# Designing a minibinder for a FeoA-like domain

How can a small protein cover an exposed strand edge and a greasy helix face while accommodating the charges around them? Backbone groups need hydrogen-bond partners, nonpolar side chains need a matching shape, and burying an unpaired charge is costly. The target posing this problem is a ferrous iron transporter FeoA-like domain-containing protein from unclassified Luteitalea.

Target sequence: MAKHAVSPAPSGVAQPAGSPIPLSSLRDGAIARFKATAELDPASCDLLRALGLTRECQLTLCKAGEPCIVQVRSTRIGLSQAVANGIMVVPESHEG

Starting binder, 69 residues: MEEDEERYVVLIVNKGKGMKAYKLKAKEKELEKIAESYSKKGNGFILFEAKSKEEMEELYKKAEEIIER

Co-folded model of the target and the binder:
Amino acid sequence: MAKHAVSPAPSGVAQPAGSPIPLSSLRDGAIARFKATAELDPASCDLLRALGLTRECQLTLCKAGEPCIVQVRSTRIGLSQAVANGIMVVPESHEG
Amino acid sequence: MEEDEERYVVLIVNKGKGMKAYKLKAKEKELEKIAESYSKKGNGFILFEAKSKEEMEELYKKAEEIIER
Repeated sequence: MAKHAVSPAPSGVAQPAGSPIPLSSLRDGAIARFKATAELDPASCDLLRALGLTRECQLTLCKAGEPCIVQVRSTRIGLSQAVANGIMVVPESHEG
Repeated sequence: MEEDEERYVVLIVNKGKGMKAYKLKAKEKELEKIAESYSKKGNGFILFEAKSKEEMEELYKKAEEIIER
């Protein structure tokens, strides 16, 4: 039986209901959870949602830059920094 | 050379007065130049890299519906 499906991360990782940061500040390889959009127009929000960026979904920053490349599930998305700055995420990786 | 392969992409650009979607088949370097051009103009954009032409077409239709309807 699975135990707690324990991650290599600390058992409390929990403490880090950490502060959201802009997606644009993630580094290559970072894993984060989508939290919210901020100051993005509704159409952009709808498009991102249609691409799989939904509440609490996990994402990976594949390559920082312009555009930054993000993977959500099996979908790769390139975002201008303007858009990425408006996507708030909570890092949850053991990338480092 | 993986960088030379063309990719199916839907590009969505915020033009200030509205958004416009484009279907592209282009190499990574070409996509980077297009992205840089829009960034210099101050346009926000989203690029969706599709795994196939069919996926690109589906995404394009969805984007159109969101933009126009």

All structures and binding effects here are model predictions, and experiments might show something different.

The binder's third strand pairs with the target's strand at Arg76, Gly78 and Ser80, while its second helix lies against the target helix bearing Leu47 and Leu51. Each trial mutates the reference, meaning the best binder so far. Residues belong to the binder unless assigned to the target.

## The paired strand and its flanks

Q: Leu47, in the third strand, packs against target Gly78 and shares a backbone hydrogen bond with it. Should L47F be considered a gain-of-binding variant?

A: No, it is predicted to be neutral. The ring keeps those contacts and reaches target Ile69, without evident benefit. The reference stays.

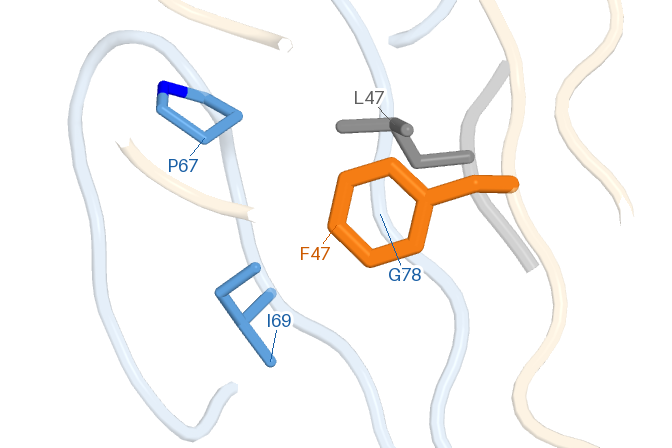
L47F beside target Pro67, Ile69 and Gly78, with the old side chain gray, the new one orange and target residues blue. Only one of the repeated predictions is pictured each time, with dashes for its possible hydrogen bonds; some don't hold up in repeat predictions, and the text doesn't count them.

Q: Phe45 covers target Glu66, Pro67 and Ser80, and Leu59, in the second helix, touches target Leu51. Will F45E/L59K let the binder engage the target more strongly?

A: No, less strongly, the model predicts. Glu45 retains backbone pairing but loses the ring's packing, and may be repelled by target Glu66. Lys59 still touches target Leu51 and hydrogen-bonds to the backbone of target Ala50. Either mutation could contribute, and neither is kept.

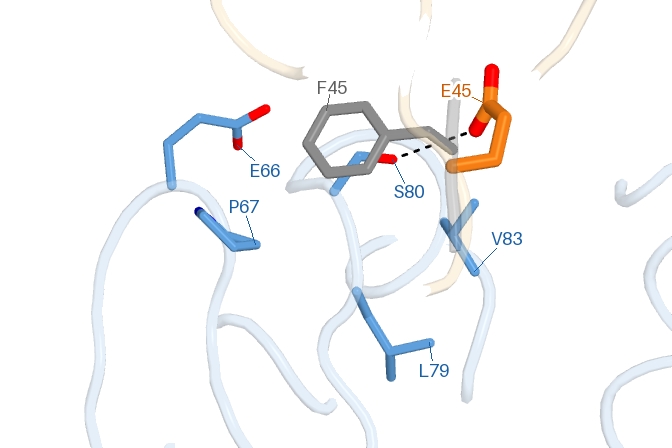
F45E near target Glu66, Pro67 and Ser80.

Q: Ile12, in the first strand, touches target Leu47. Ser39, in the first helix, hydrogen-bonds to target Glu66, beside Phe45. Does I12L/S39Y/F45W strengthen, weaken or preserve binding?

A: It weakens it greatly, by this estimate. Leu12 keeps its contact, but Tyr39 and Trp45 both lose target Glu66, and Ala35 leaves target Pro67. Two enlarged side chains may crowd this loop. The set is dropped.

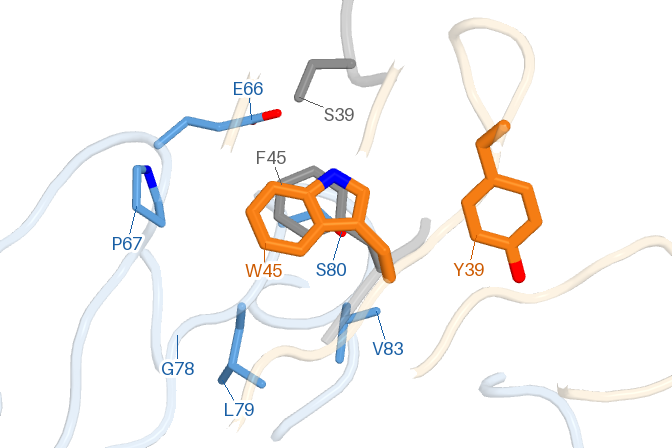
F45W and S39Y around target Glu66, Pro67 and Ser80.

## Around target Arg76 and Ser74

Q: Glu49, in the third strand, forms a salt bridge and a backbone hydrogen bond with target Arg76. Is the E49W variant going to bind worse?

A: No, it is predicted to bind better and becomes the reference. Trp49 keeps the backbone bond and spreads over target Ile69, Arg76, Ile77 and Gly78, while Glu28 takes over the salt bridge. The broad ring probably buries more surface without leaving the arginine unpaired.

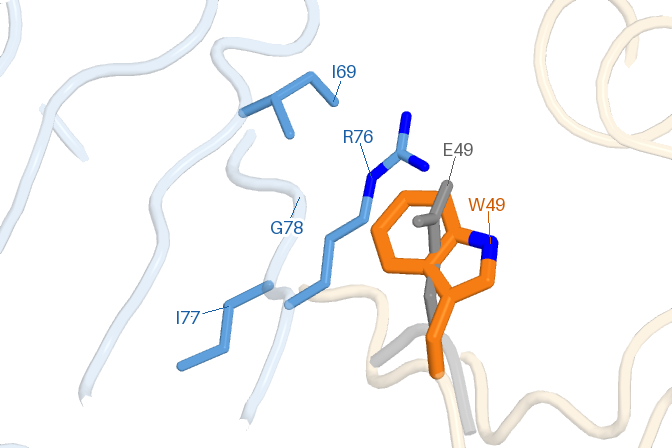
E49W against target Ile69, Arg76, Ile77 and Gly78.

Q: Lys51, in a loop, touches and hydrogen-bonds to target Ser74. What happens to binding with K51Y?

A: It probably stays level in the model. Tyr51 bonds to that serine's backbone, so either residue seems adequate. Lys51 stays.

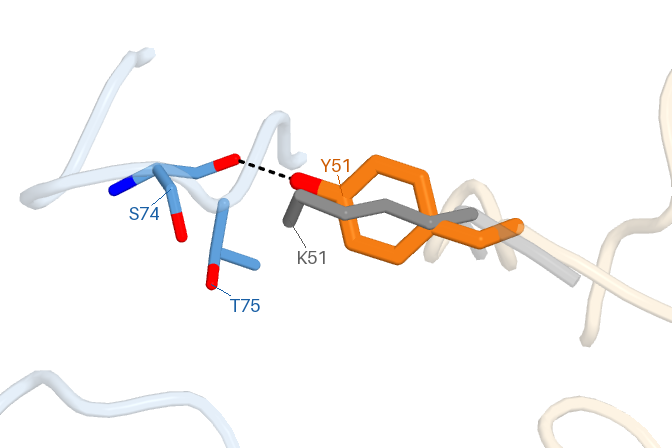
K51Y near target Ser74 and Thr75.

## The strand ends and the helix face

Q: Phe45 now rests on target Pro67 and Ser80, while Lys62, in the second helix, has no steady partner. Is binding increased, decreased or unchanged by F45Y/K62L?

A: Increased, as computed, and both mutations carry forward. Tyr45 hydrogen-bonds to target Glu66 as Ser39 loses that bond, and also packs against it and target Leu79. Leu62 just grazes target Ala50. Fuller nonpolar coverage may help, but this trial cannot divide the credit.

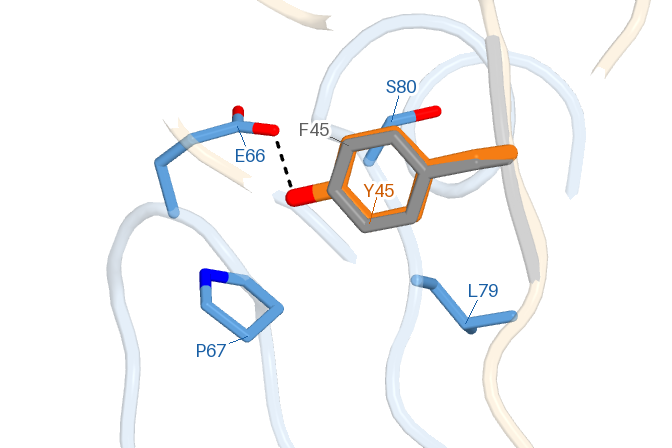
F45Y among target Glu66, Pro67, Leu79 and Ser80.

Q: Arg7, in the first strand, sits near the like charge of target Arg76, which Trp49 covers. Should R7E/W49Y count as a gain-of-binding variant?

A: No, predicted binding is neutral, so the reference stands. Glu7 forms a salt bridge with target Arg76, but Glu28 loses its own, perhaps an even trade. Tyr49 keeps the packing except on target Gly78.

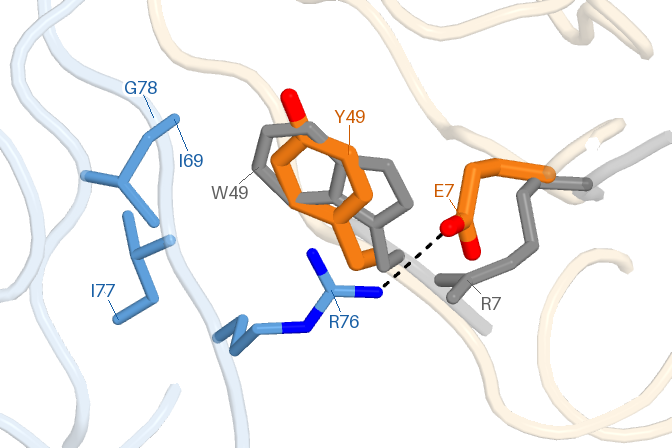
W49Y and R7E near target Ile69, Arg76 and Ile77.

Q: Ile66, in the second helix, contacts target Ala43, Asp46 and Leu47, and the terminal Arg69 forms a salt bridge with target Asp46. Will I66M/R69K make the binder engage more strongly?

A: No, weaker binding is predicted, and both are discarded. Met66 loses target Ala43, and Lys69 finds no steady partner. Isoleucine's branched shape, arginine's reach or both may matter.

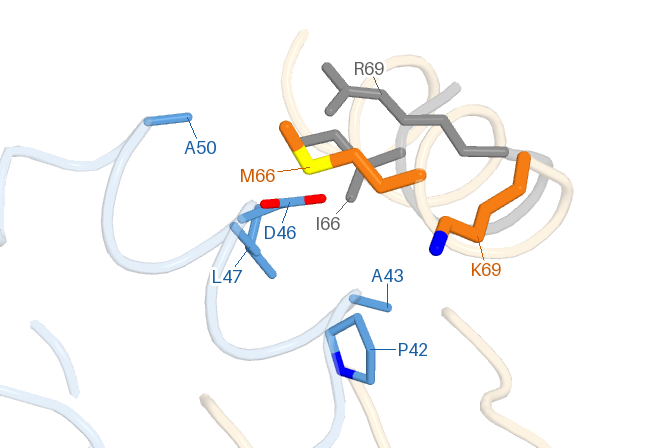
I66M and R69K by target Ala43, Asp46 and Leu47.

Q: Ile12 touches target Leu47, Phe48 in the third strand touches target Leu51 and Thr75, and Leu59 also meets target Leu51. Does I12V/F48I/L59I strengthen, weaken or preserve binding?

A: It strengthens it, by this estimate, giving a new reference. Val12 keeps target Leu47, Ile48 keeps only target Leu51, and Ile59 has no steady contact. Ile46 gains target Ser44. Compact side chains may let the surfaces settle together, though the contacts alone do not explain the gain.

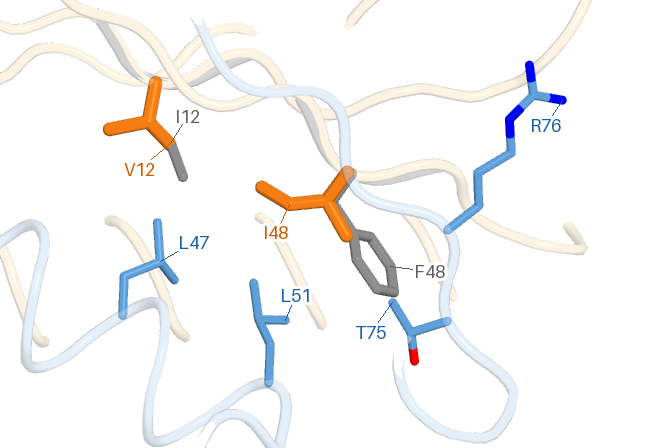
F48I and I12V near target Leu47, Leu51 and Thr75.

## Around the target's Glu66 and Pro67 loop

Q: Ser37, in the first helix, makes no steady target contact. Is S37G going to bind worse?

A: No, about equally in the prediction. Gly37 also makes no contact, which probably explains the indifference. Ser37 stays.

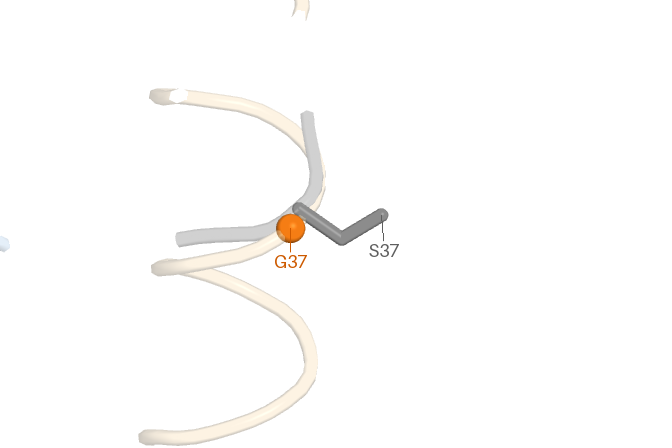
S37G, with no target residue close enough to draw.

Q: Tyr45 hydrogen-bonds to target Glu66 and packs from there across target Pro67, Leu79 and Ser80. What happens with Y45F?

A: Predicted binding probably stays level, and Tyr45 remains. Phe45 loses target Leu79 and the bond to target Glu66, which Ser39 takes up again. The hydroxyl therefore looks dispensable, and the earlier F45Y/K62L gain cannot simply be assigned to it.

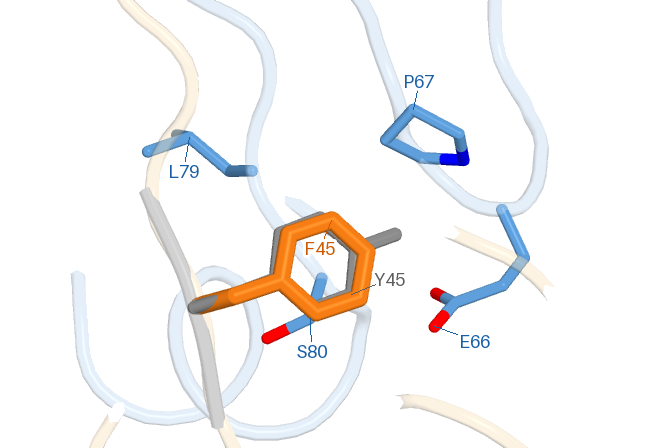
Y45F beside target Glu66, Pro67, Leu79 and Ser80.

## The middle strand position and the interface rim

Q: Gly18, in a loop, and Glu36, in the first helix, lack steady contacts, while Leu47 touches target Pro67 and Gly78. How would you classify the effect of G18K/E36R/L47A on binding?

A: Unchanged, as computed, so none is kept. Lys18 and Arg36 find no partners. Ala47 loses target Pro67 but preserves backbone pairing. New contacts, including Leu31 with target Pro67 and Glu28 with target Ile69, may compensate.

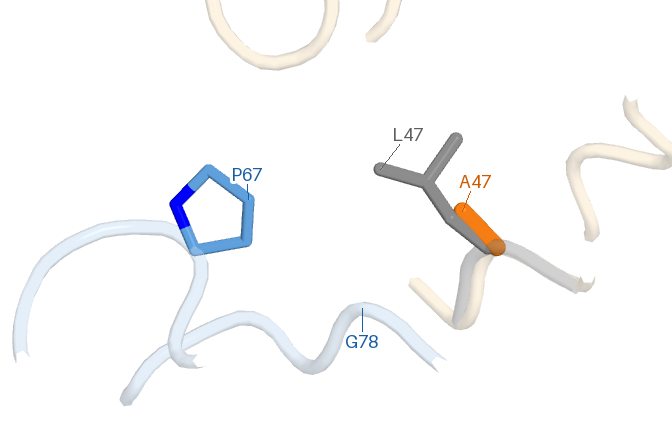
L47A near target Pro67 and Gly78.

Q: Asn14, in the first strand, hydrogen-bonds to target Asp41. Ala63, in the second helix, brushes target Leu47, and Arg69 pairs with target Asp46. Is N14Q/A63E/R69Y a gain-of-binding variant?

A: No, a large loss is predicted, and the set is dropped. The hydrogen bond and salt bridge both disappear, while Glu63 presses a charge against target Leu47. Each is a plausible cost, but none is isolated.

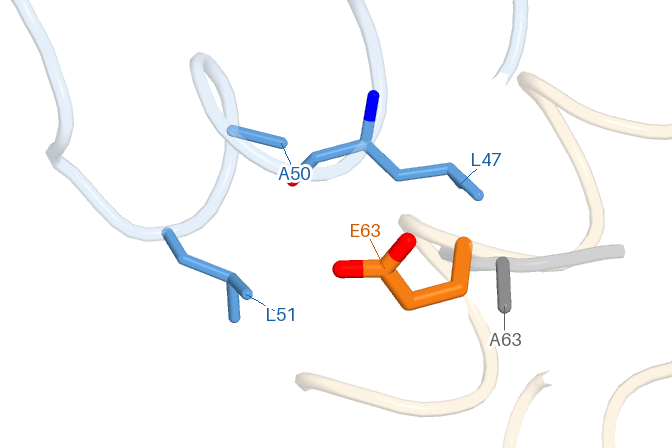
A63E facing target Leu47, Ala50 and Leu51.

Q: Glu28, in the first helix, now only skims target Arg76, and Leu47 touches target Pro67 and Gly78. Will E28N/L47A make the binder engage more strongly?

A: No, less strongly in the model, so the reference holds. Asn28 has no steady contact, and Ala47 loses target Pro67. Since L47A was tolerated in other company, suspicion falls on removing the acid near target Arg76, alone or in combination.

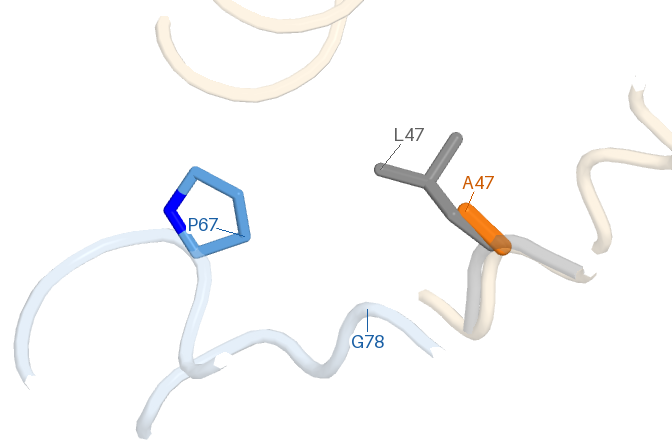
L47A beside target Pro67 and Gly78.

Q: Met1 has no steady target contact, and Leu47 again starts on target Pro67 and Gly78. Does M1N/L47A strengthen, weaken or preserve binding?

A: It preserves it, by this estimate, and is not adopted. Asn1 finds no partner, and Ala47 keeps its backbone bond. Leu31 and Glu28 again pick up packing, supporting the idea that neighbors can compensate for a small residue here.

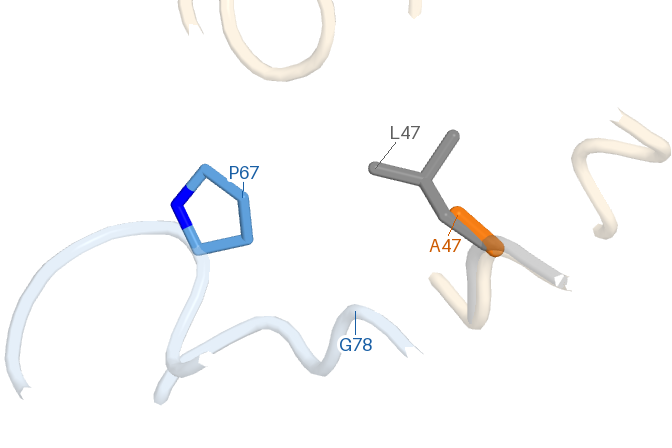
L47A with target Pro67 and Gly78.

## The acidic edges

Q: Met19, in the second strand, rests on target Ala43. Is M19I going to bind worse?

A: No, about equal binding is expected. Ile19 touches target Asp41 instead, apparently exchanging one peripheral contact for another. Met19 stays.

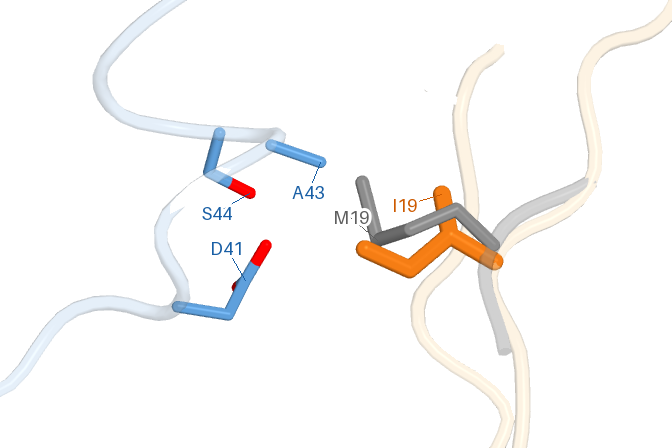
M19I near target Asp41, Ala43 and Ser44.

Q: Ser39 touches target Glu66, and Tyr45 spans target Glu66, Pro67, Leu79 and Ser80. What happens with S39Y/Y45H?

A: Binding probably deteriorates, the model says, and neither is kept. Tyr39 has no steady contact, and His45 retains only target Ser80. The smaller, more polar ring may cover the loop poorly, although S39Y appears in both of the weakened designs that alter positions 39 and 45 together.

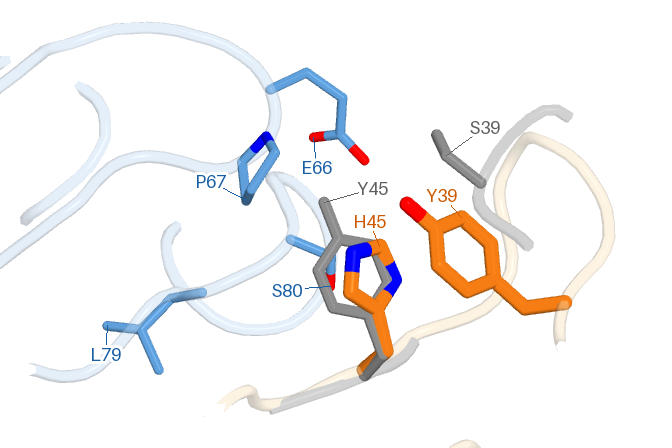
Y45H and S39Y around target Glu66, Pro67 and Ser80.

## What this target wants

The best design carries I12V/F45Y/F48I/E49W/L59I/K62L. It is predicted to bind far better than the start, with a confidently modelled interface.

Final binder: MEEDEERYVVLVVNKGKGMKAYKLKAKEKELEKIAESYSKKGNGYILIWAKSKEEMEEIYKLAEEIIER

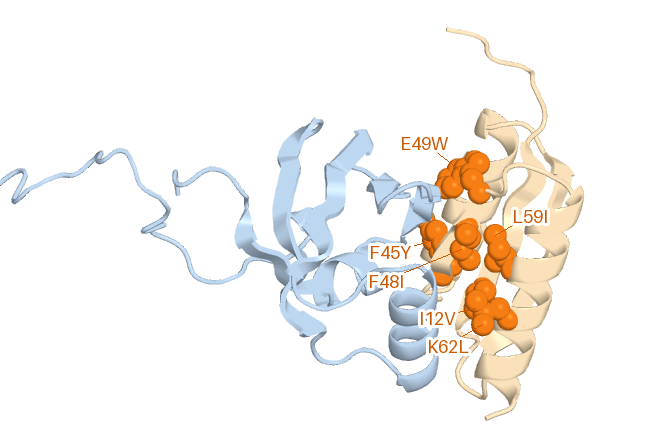
The final complex, with the target pale blue, the binder pale orange and side chains that differ from the start as orange spheres.

The predictions favor keeping the backbone pairing of binder positions 45, 47 and 49 with target Ser80, Gly78 and Arg76. Position 45 suits tyrosine or phenylalanine, and position 49 suits tryptophan, the clearest single gain, or possibly tyrosine. Position 47 tolerates several nonpolar sizes.

Against the target's helical face, they favor aliphatic side chains such as Val12, Ile46, Ile48, Leu62 and Ile66. At the rim, they favor retaining Asn14 for target Asp41, Arg69 for target Asp46, and an acid such as Glu28 near target Arg76.

The changes to avoid are tyrosine at 39, glutamate, histidine or tryptophan at 45, a charge at 59 or 63, and loss of those rim partners. These cautions all come from combined mutations, so each individual penalty remains an inference.